# A helical minibinder against a phage portal protein

A phenylalanine in a glutamine-rich helix distinguishes the site studied here, placing an aromatic ring beside side chains that can both donate and accept hydrogen bonds. The target is a phage portal protein from Enterobacteriaceae, possibly a single domain of it.

Target sequence: MGKHVEREFRLWADSPNCDASRMCTFGQLQSLVQISALTSGDIFAALPVIKRKGVIYDLCVYLIEGDRVCNPEDRFIPNLYGGVEVGEFSEPVAYWVAKHHPAGTSGFVTRKWERIPAYGSKTGRRNILHVMQDLKGLGNAVAFLSLLL

The binder has 65 residues and two helices.

Starting sequence: MSLRELLRKLYRILMEFIRETIEDYVFEKTGSKELGEESAREFKGISEEWEEEEVEKALKRLRSR

Predicted complex (target, then binder):
């Protein structure tokens, strides 16, 4: 039983099917996260479920460049900082992700940003992982702590 | 902390994020919390087994040591 799960996971990880964009293997995605955090200061990850023909394992990794997480139309909006919507204690409650194409809304082509809640409503689990690195060294500890929650 | 240790911690954090998502997904699809937890545990075992290989691959890709 576990042998089938391990084989399917390895097939998924060693192919671009683990990538929502179908470009990278899992090892390459991990390297991109690490490189982006070191060079650009941050990167975001989501785990969409995408059914594709001939692919058994539906879970995918979607890496989101930090530039795409931003305020809609670059406007100042209270409690929305760099695309991160915060609650009373400055905790993330949602992420605003710029989109190149409308995602799944029939009849509505013009939405440019998608609001993704930080936590799932049913289980309270994270929907978005924010990986960041501060170039001044002070942010290394903050980036590490952010990865923990 | 060494670069290898940093890469290992980032690997573990990403794997934990995936594990949590698997648990939620299986629970949502089946209605079984037990099956969700079992699936997540299986994934965690696999991710721990592959940890050193994936960390070494990441080190080589960064080209610095």
């Amino acid at each position: 039983m576990g042998k089938h799960v391990e084989r399917e996971f390895r097939l998924w990880a060693d192919s671009p099917n683990c990538d929502a964009s179908r470009m990278c293997t899992f090892g390459q995605l991990q390297s991109l996260v690490q490189i982006s955090a070191l060079t650009s200061g941050d990167i975001f990850a989501a785990l969409p479920v995408i059914k594709r023909k001939g692919v058994i394992y539906d879970l995918c990794v979607y890496l989101i460049e930090g530039d795409r997480v931003c305020n809609p139309e670059d406007r100042f909006i209270p409690n929305l900082y760099g695309g991160v919507e915060v609650g009373e204690f400055s905790e993330p409650v949602a992420y605003w992700v710029a989109k190149h194409h409308p995602a799944g809304t029939s009849g509505f082509v013009t939405r440019k940003w998608e609001r993704i809640p930080a936590y799932g409503s049913k289980t309270g689990r994270r929907n978005i992982l924010h990986v960041m690195q501060d170039l001044k060294g002070l942010g290394n500890a903050v980036a590490f702590l952010s990865l923990l929650l | 902390m060494s670069l290898r240790e940093l890469l290992r911690k980032l690997y573990r954090i990403l794997m934990e994020f995936i594990r949590e998502t698997i648990e939620d997904y299986v629970f949502e699809k089946t209605g079984s919390k037990e099956l969700g937890e079992e699936s997540a545990r299986e994934f965690k075992g696999i991710s721990e087994e592959w940890e050193e290989e994936e960390v070494e691959k990441a080190l080589k890709r960064l080209r610095s040591r």

All structures and binding outcomes described here come from computation, not experiment. Each variant mutates the reference, the best binder so far, and is compared with it.

## The two binder helices

The W50F and R61E variant is predicted to underperform the starting design in binding. The mutations remove an indole and reverse a charge on the second helix, but neither design can be placed reliably on the target, so contacts offer no explanation.

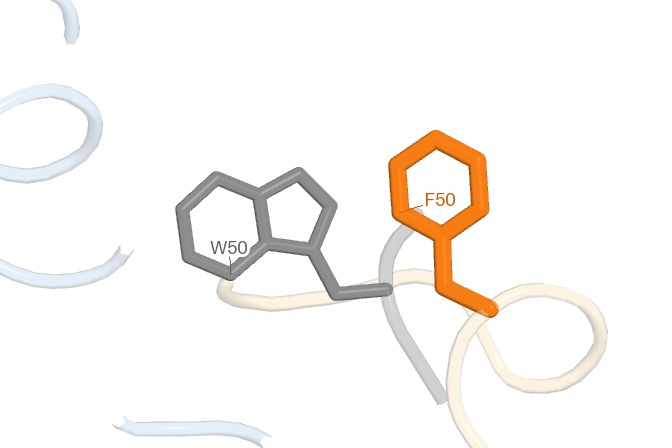
W50F with the old binder overlaid on the new pose, the old side chain gray and the new orange; target residues, blue in close-ups, are too distant to appear. Here and below, any dashes link polar atoms that lie close in one sampled model; only those that persist from model to model count as bonds in the text.

For E54D, the predicted result is a loss of binding. The acidic side chain on the second helix becomes shorter, and the binder's placement remains uncertain.

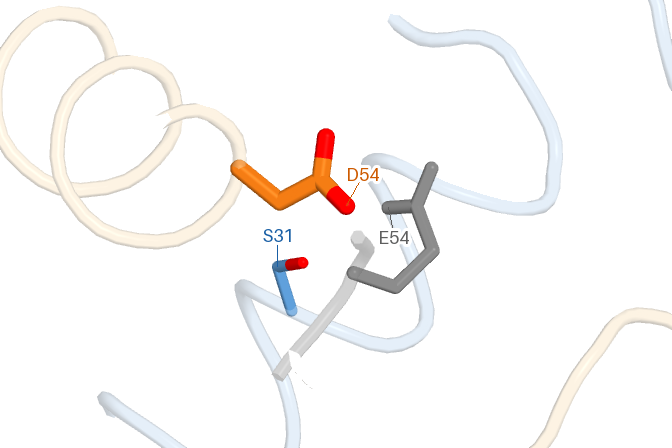
E54D near target Ser31, with the old binder overlaid on the new pose.

L10I with L14R produces looser predicted binding. Arginine puts a charge at a hydrophobic position of the first helix, a possible cost that cannot be checked without a dependable pose.

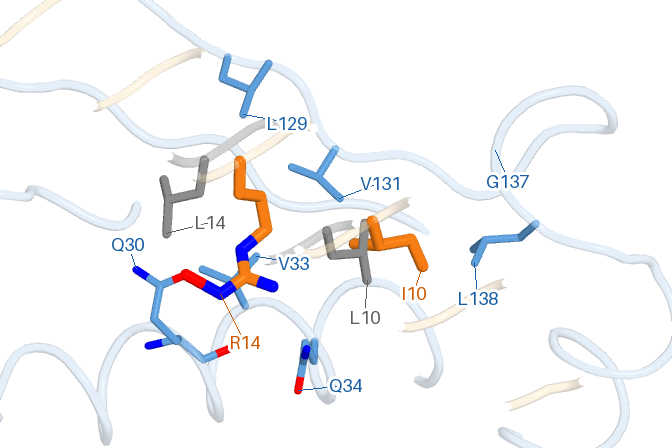
L14R and L10I with target Gln30, Val33, Gln34 and Leu129.

Carrying L10I and R61E, the binder is expected to bind more readily, and it becomes the reference. A defined pose emerges, with binder Ile10 against target Val33 and Gln34, and binder Glu61 hydrogen-bonded to target Gln28. Each mutation has already appeared in a losing pair, and neither can be credited alone.

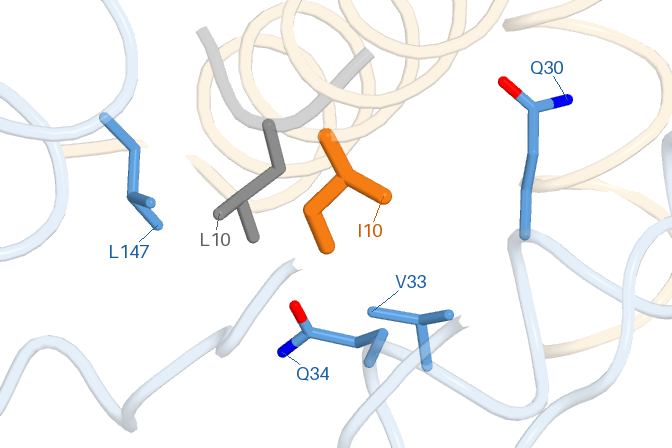
L10I with target Gln30, Val33, Gln34 and Leu147.

## The target's Thr123 loop, Asp14 and Phe26

Under F27L, predicted affinity moves downward. Binder Phe27 rests against target Thr123, whereas leucine finds no lasting contact, perhaps because it lacks the ring's reach.

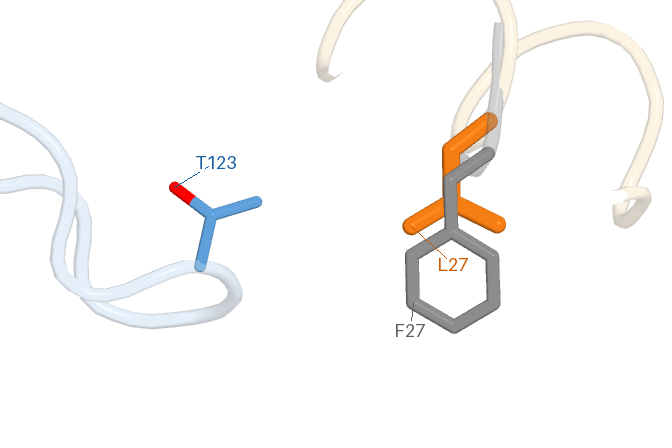
F27L beside target Thr123.

The E54Y variant far outperforms the reference in predicted binding and replaces it. Binder Glu54 has a backbone hydrogen bond with target Gln30, but sits near the like charge of Asp14. Tyrosine instead hydrogen-bonds to target Asp14 and lies against Phe9 and Ala13. Relieving repulsion while burying a ring plausibly outweighs the loss of binder Asp24's salt bridge to target Arg125.

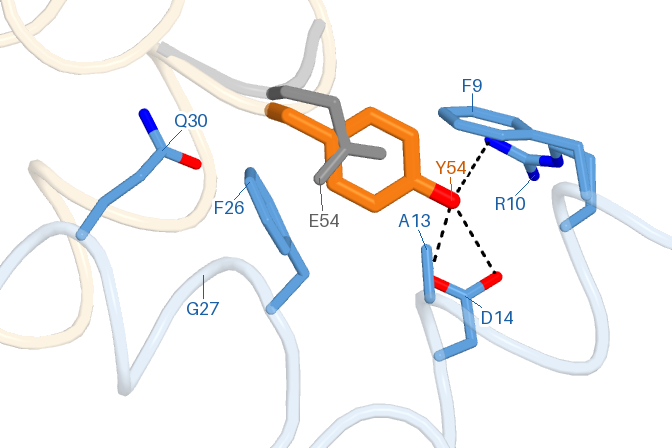
E54Y with target Phe9, Arg10, Ala13, Asp14 and Gln30.

For L14P, the computed result is a large loss of binding. Binder Leu14 contacts target Phe26, and with proline the complex no longer has a reliable pose. Proline lacks a backbone amide hydrogen and probably disrupts the first helix.

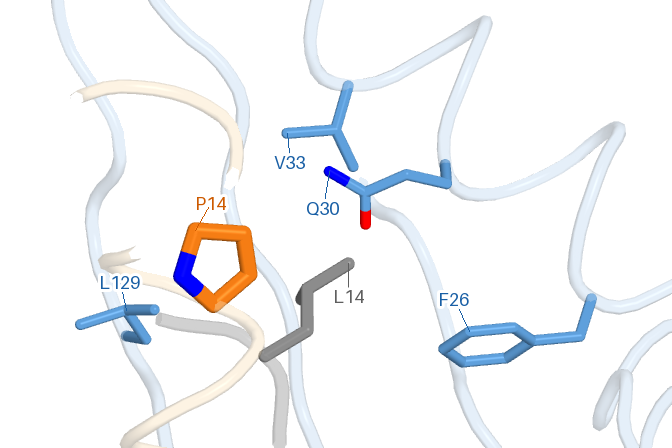
L14P with target Phe26, Gln30, Val33 and Leu129.

## The target's glutamine-rich helix and Val49 loop

L3D produces tighter predicted binding and is carried forward. Where binder Leu3 only leans on target Gln34, aspartate forms a hydrogen bond, which seems better suited to an amide. Elsewhere, binder Leu7 gains contact with target Gln30, although binder Leu62 leaves Gln34 and binder Lys29 approaches the like charge of target Lys51.

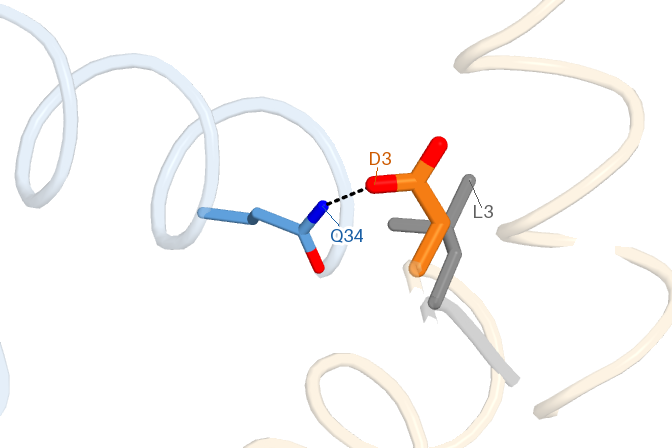
L3D beside target Gln34.

With Y25R, the binder is expected to bind about as before, and the reference stands. Both side chains touch target Val49, suggesting that arginine's aliphatic stem can substitute for the ring.

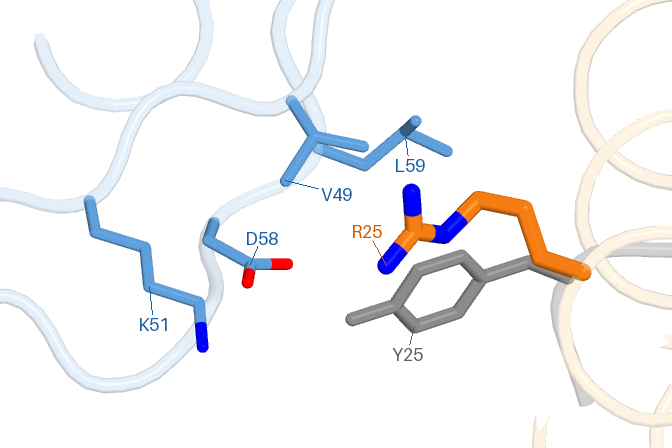
Y25R with target Val49, Lys51, Asp58 and Leu59.

Under I10M, modelled affinity drops sharply. Binder Ile10 fits against target Gln30, Val33 and Gln34; methionine keeps Val33 and reaches Val131, but leaves the glutamines. Binder Asp3 and Glu61 also lose their hydrogen bonds, and Leu7 its contact with target Gln30. The longer, flexible side chain may shift the whole binder on this helix.

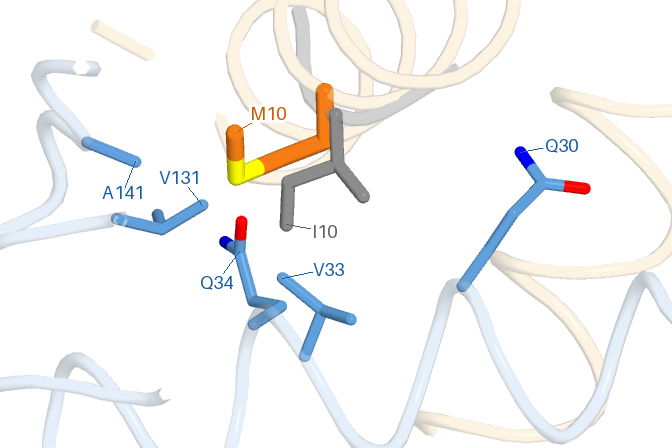
I10M with target Gln30, Val33, Gln34 and Val131.

The E61R and L62F variant underperforms the reference in predicted binding. Binder Arg61 still touches target Gln28 but lacks glutamate's hydrogen bond, while binder Phe62 keeps target Ile35 and exchanges Ser31 for Gln34. Either change could be responsible.

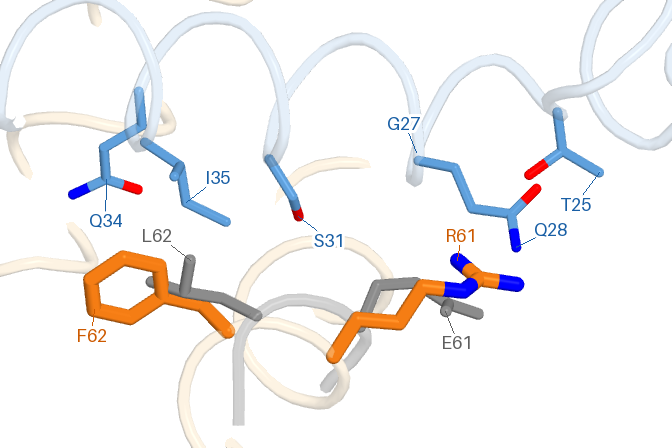
L62F and E61R with target Gln28, Ser31, Gln34 and Ile35.

For L7Q with I13V, the predicted result is a gain in binding, and both enter the reference. Binder Leu7 lies against target Gln30 and Gln34, with a backbone hydrogen bond to the latter. Glutamine hydrogen-bonds to both residues and to the Gln30 backbone. Binder Val13 touches target Leu129 as isoleucine does, so the polar network is the likelier cause, though it is not isolated. Meanwhile, binder Tyr54 gains a backbone hydrogen bond with target Gln30, binder Tyr11 leaves that residue, and binder Glu61 loses its hydrogen bond to target Gln28.

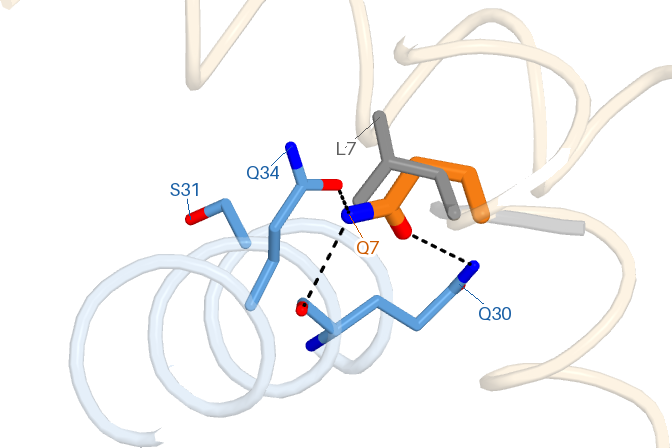
L7Q with target Gln30, Ser31 and Gln34.

## The target's first helix and the loops of the site

E49K produces roughly equivalent predicted binding and is not kept. Binder Glu49 sits near the like charge of target Glu6, and lysine forms a salt bridge there. The contacts look better than the outcome, possibly because water screens this charge pair.

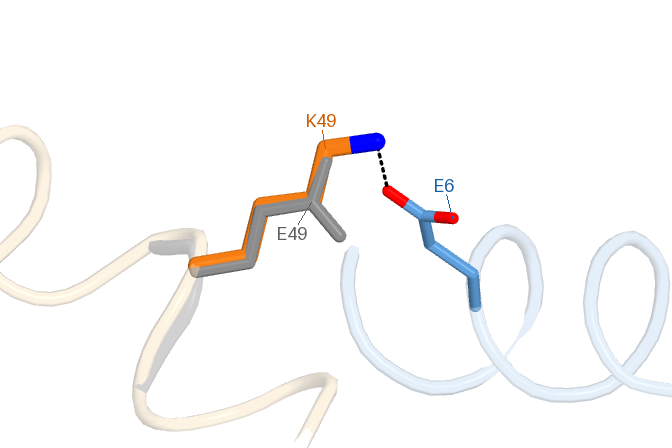
E49K beside target Glu6.

Carrying Y25F and E53R, the binder is expected to bind much as before, leaving the reference unchanged. Binder Phe25 retains contact with target Val49 and Val55 without a hydroxyl. Binder Arg53 gives up glutamate's salt bridge to target Arg10 and finds no stable partner. That bridge appears dispensable, unless the mutations offset each other.

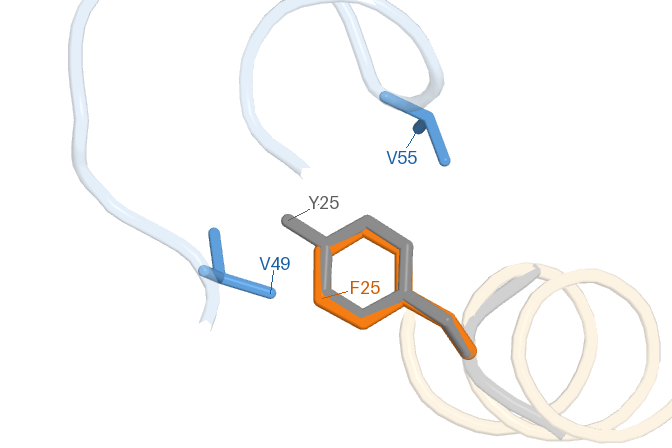
Y25F with target Val49 and Val55.

Under E16L and F17I, computed affinity declines. Binder Glu16 only grazes target Arg126, and leucine makes no persistent contact. Binder Phe17, however, spans target Ala45 to Leu47 and Arg126 to Leu129, of which isoleucine retains just Leu47 and Leu129. Losing the broad ring is the probable cost, although the mutations are not tested separately.

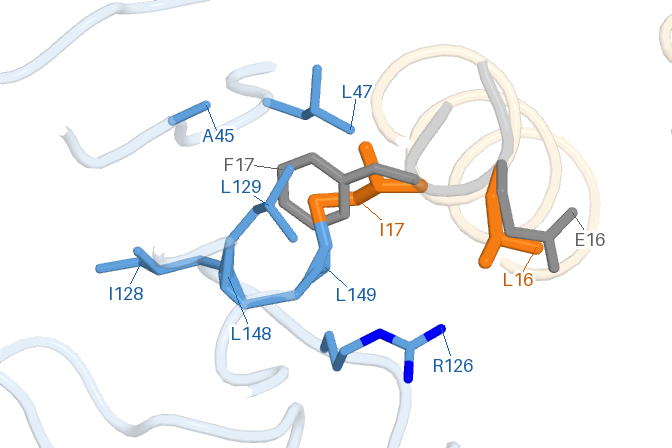
F17I and E16L with target Ala45, Leu47, Arg126, Ile128 and Leu129.

## Around target Gln34, Phe9 and Ile56

The Q7H and W50F variant falls short of the reference in predicted binding. Binder His7 keeps a hydrogen bond to target Gln34 but loses those to Gln30. Binder Phe50 covers target Glu6, Phe9 and Arg10 as tryptophan does, yet cannot donate the indole's hydrogen bond to Glu6. Either polar loss may matter, as may packing lost at binder Thr21, Glu42 and Leu62.

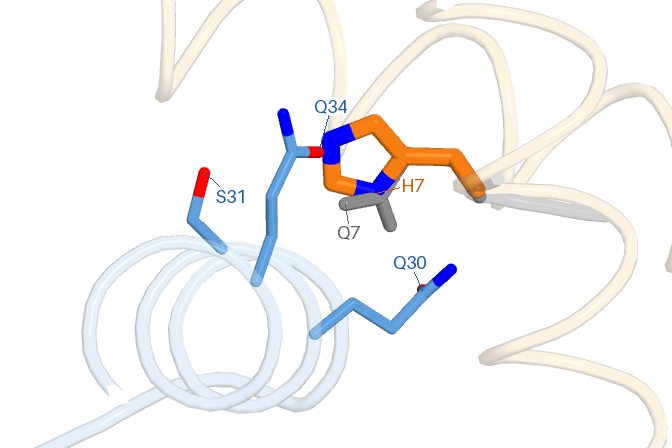
Q7H with target Gln30, Ser31 and Gln34.

For F43V, the predicted result is near parity with the reference, which is retained. Binder Phe43 contacts target Phe9 and Ile56, and the smaller valine holds neither. New packing of binder Ile22 against target Leu59, and binder Tyr54 against target Phe26, may compensate for this and other losses.

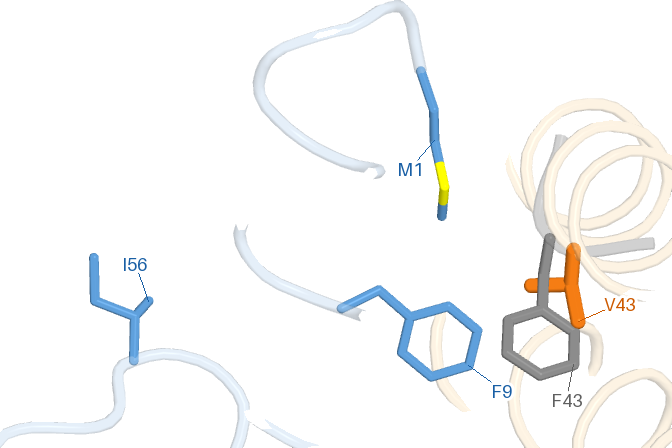
F43V with target Met1, Phe9 and Ile56.

L6Q with I22Y produces about equivalent modelled binding and is not adopted. Binder Gln6 touches target Gln34 as leucine does, while position 22 moves from target Ile56 to Leu59. Binder Tyr25 gains a hydrogen bond to target Asp58 as binder Trp50 loses its bond to target Glu6, changes that may cancel.

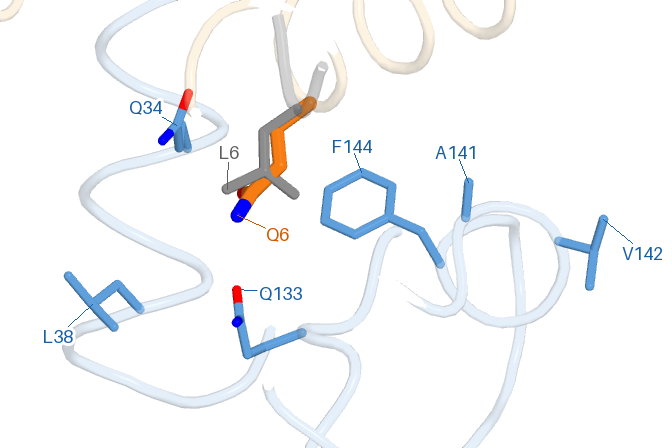
L6Q with target Gln34, Leu38, Gln133 and Phe144.

## The interface as a whole

The best design is the reference established by L7Q and I13V, which also carries L3D, L10I, E54Y and R61E. It is predicted to bind far better than the start, with a confidently modelled interface.

Final sequence: MSDRELQRKIYRVLMEFIRETIEDYVFEKTGSKELGEESAREFKGISEEWEEEYVEKALKELRSR

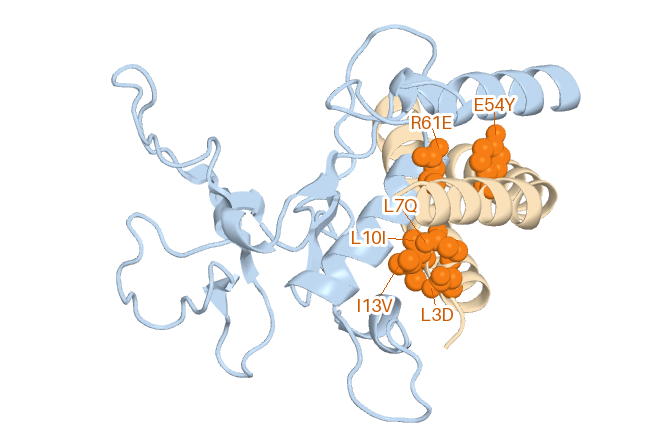
The final complex, with the target pale blue, the binder pale orange and side chains that differ from the start as orange spheres.

The predictions favor a binder that meets target Gln30, Val33 and Gln34 with a compact, branched isoleucine at position 10 and hydrogen-bonding partners nearby: aspartate at 3 and probably glutamine at 7. On the binder's second helix they favor tyrosine at 54, which offers a ring to target Phe9 and a hydrogen bond to Asp14. Binder Leu14 against target Phe26 and binder Phe27 against target Thr123 are worth keeping. So, on the weaker evidence of paired mutations, are binder Phe17, Trp50, Glu61 and Leu62.

Binder positions 6, 22, 25, 43, 49 and 53 tolerate the substitutions tried, and making or breaking a salt bridge at the last two changes little. The predictions disfavor proline at 14, methionine at 10, leucine at 27 and an acidic side chain at 54, next to the target's Asp14.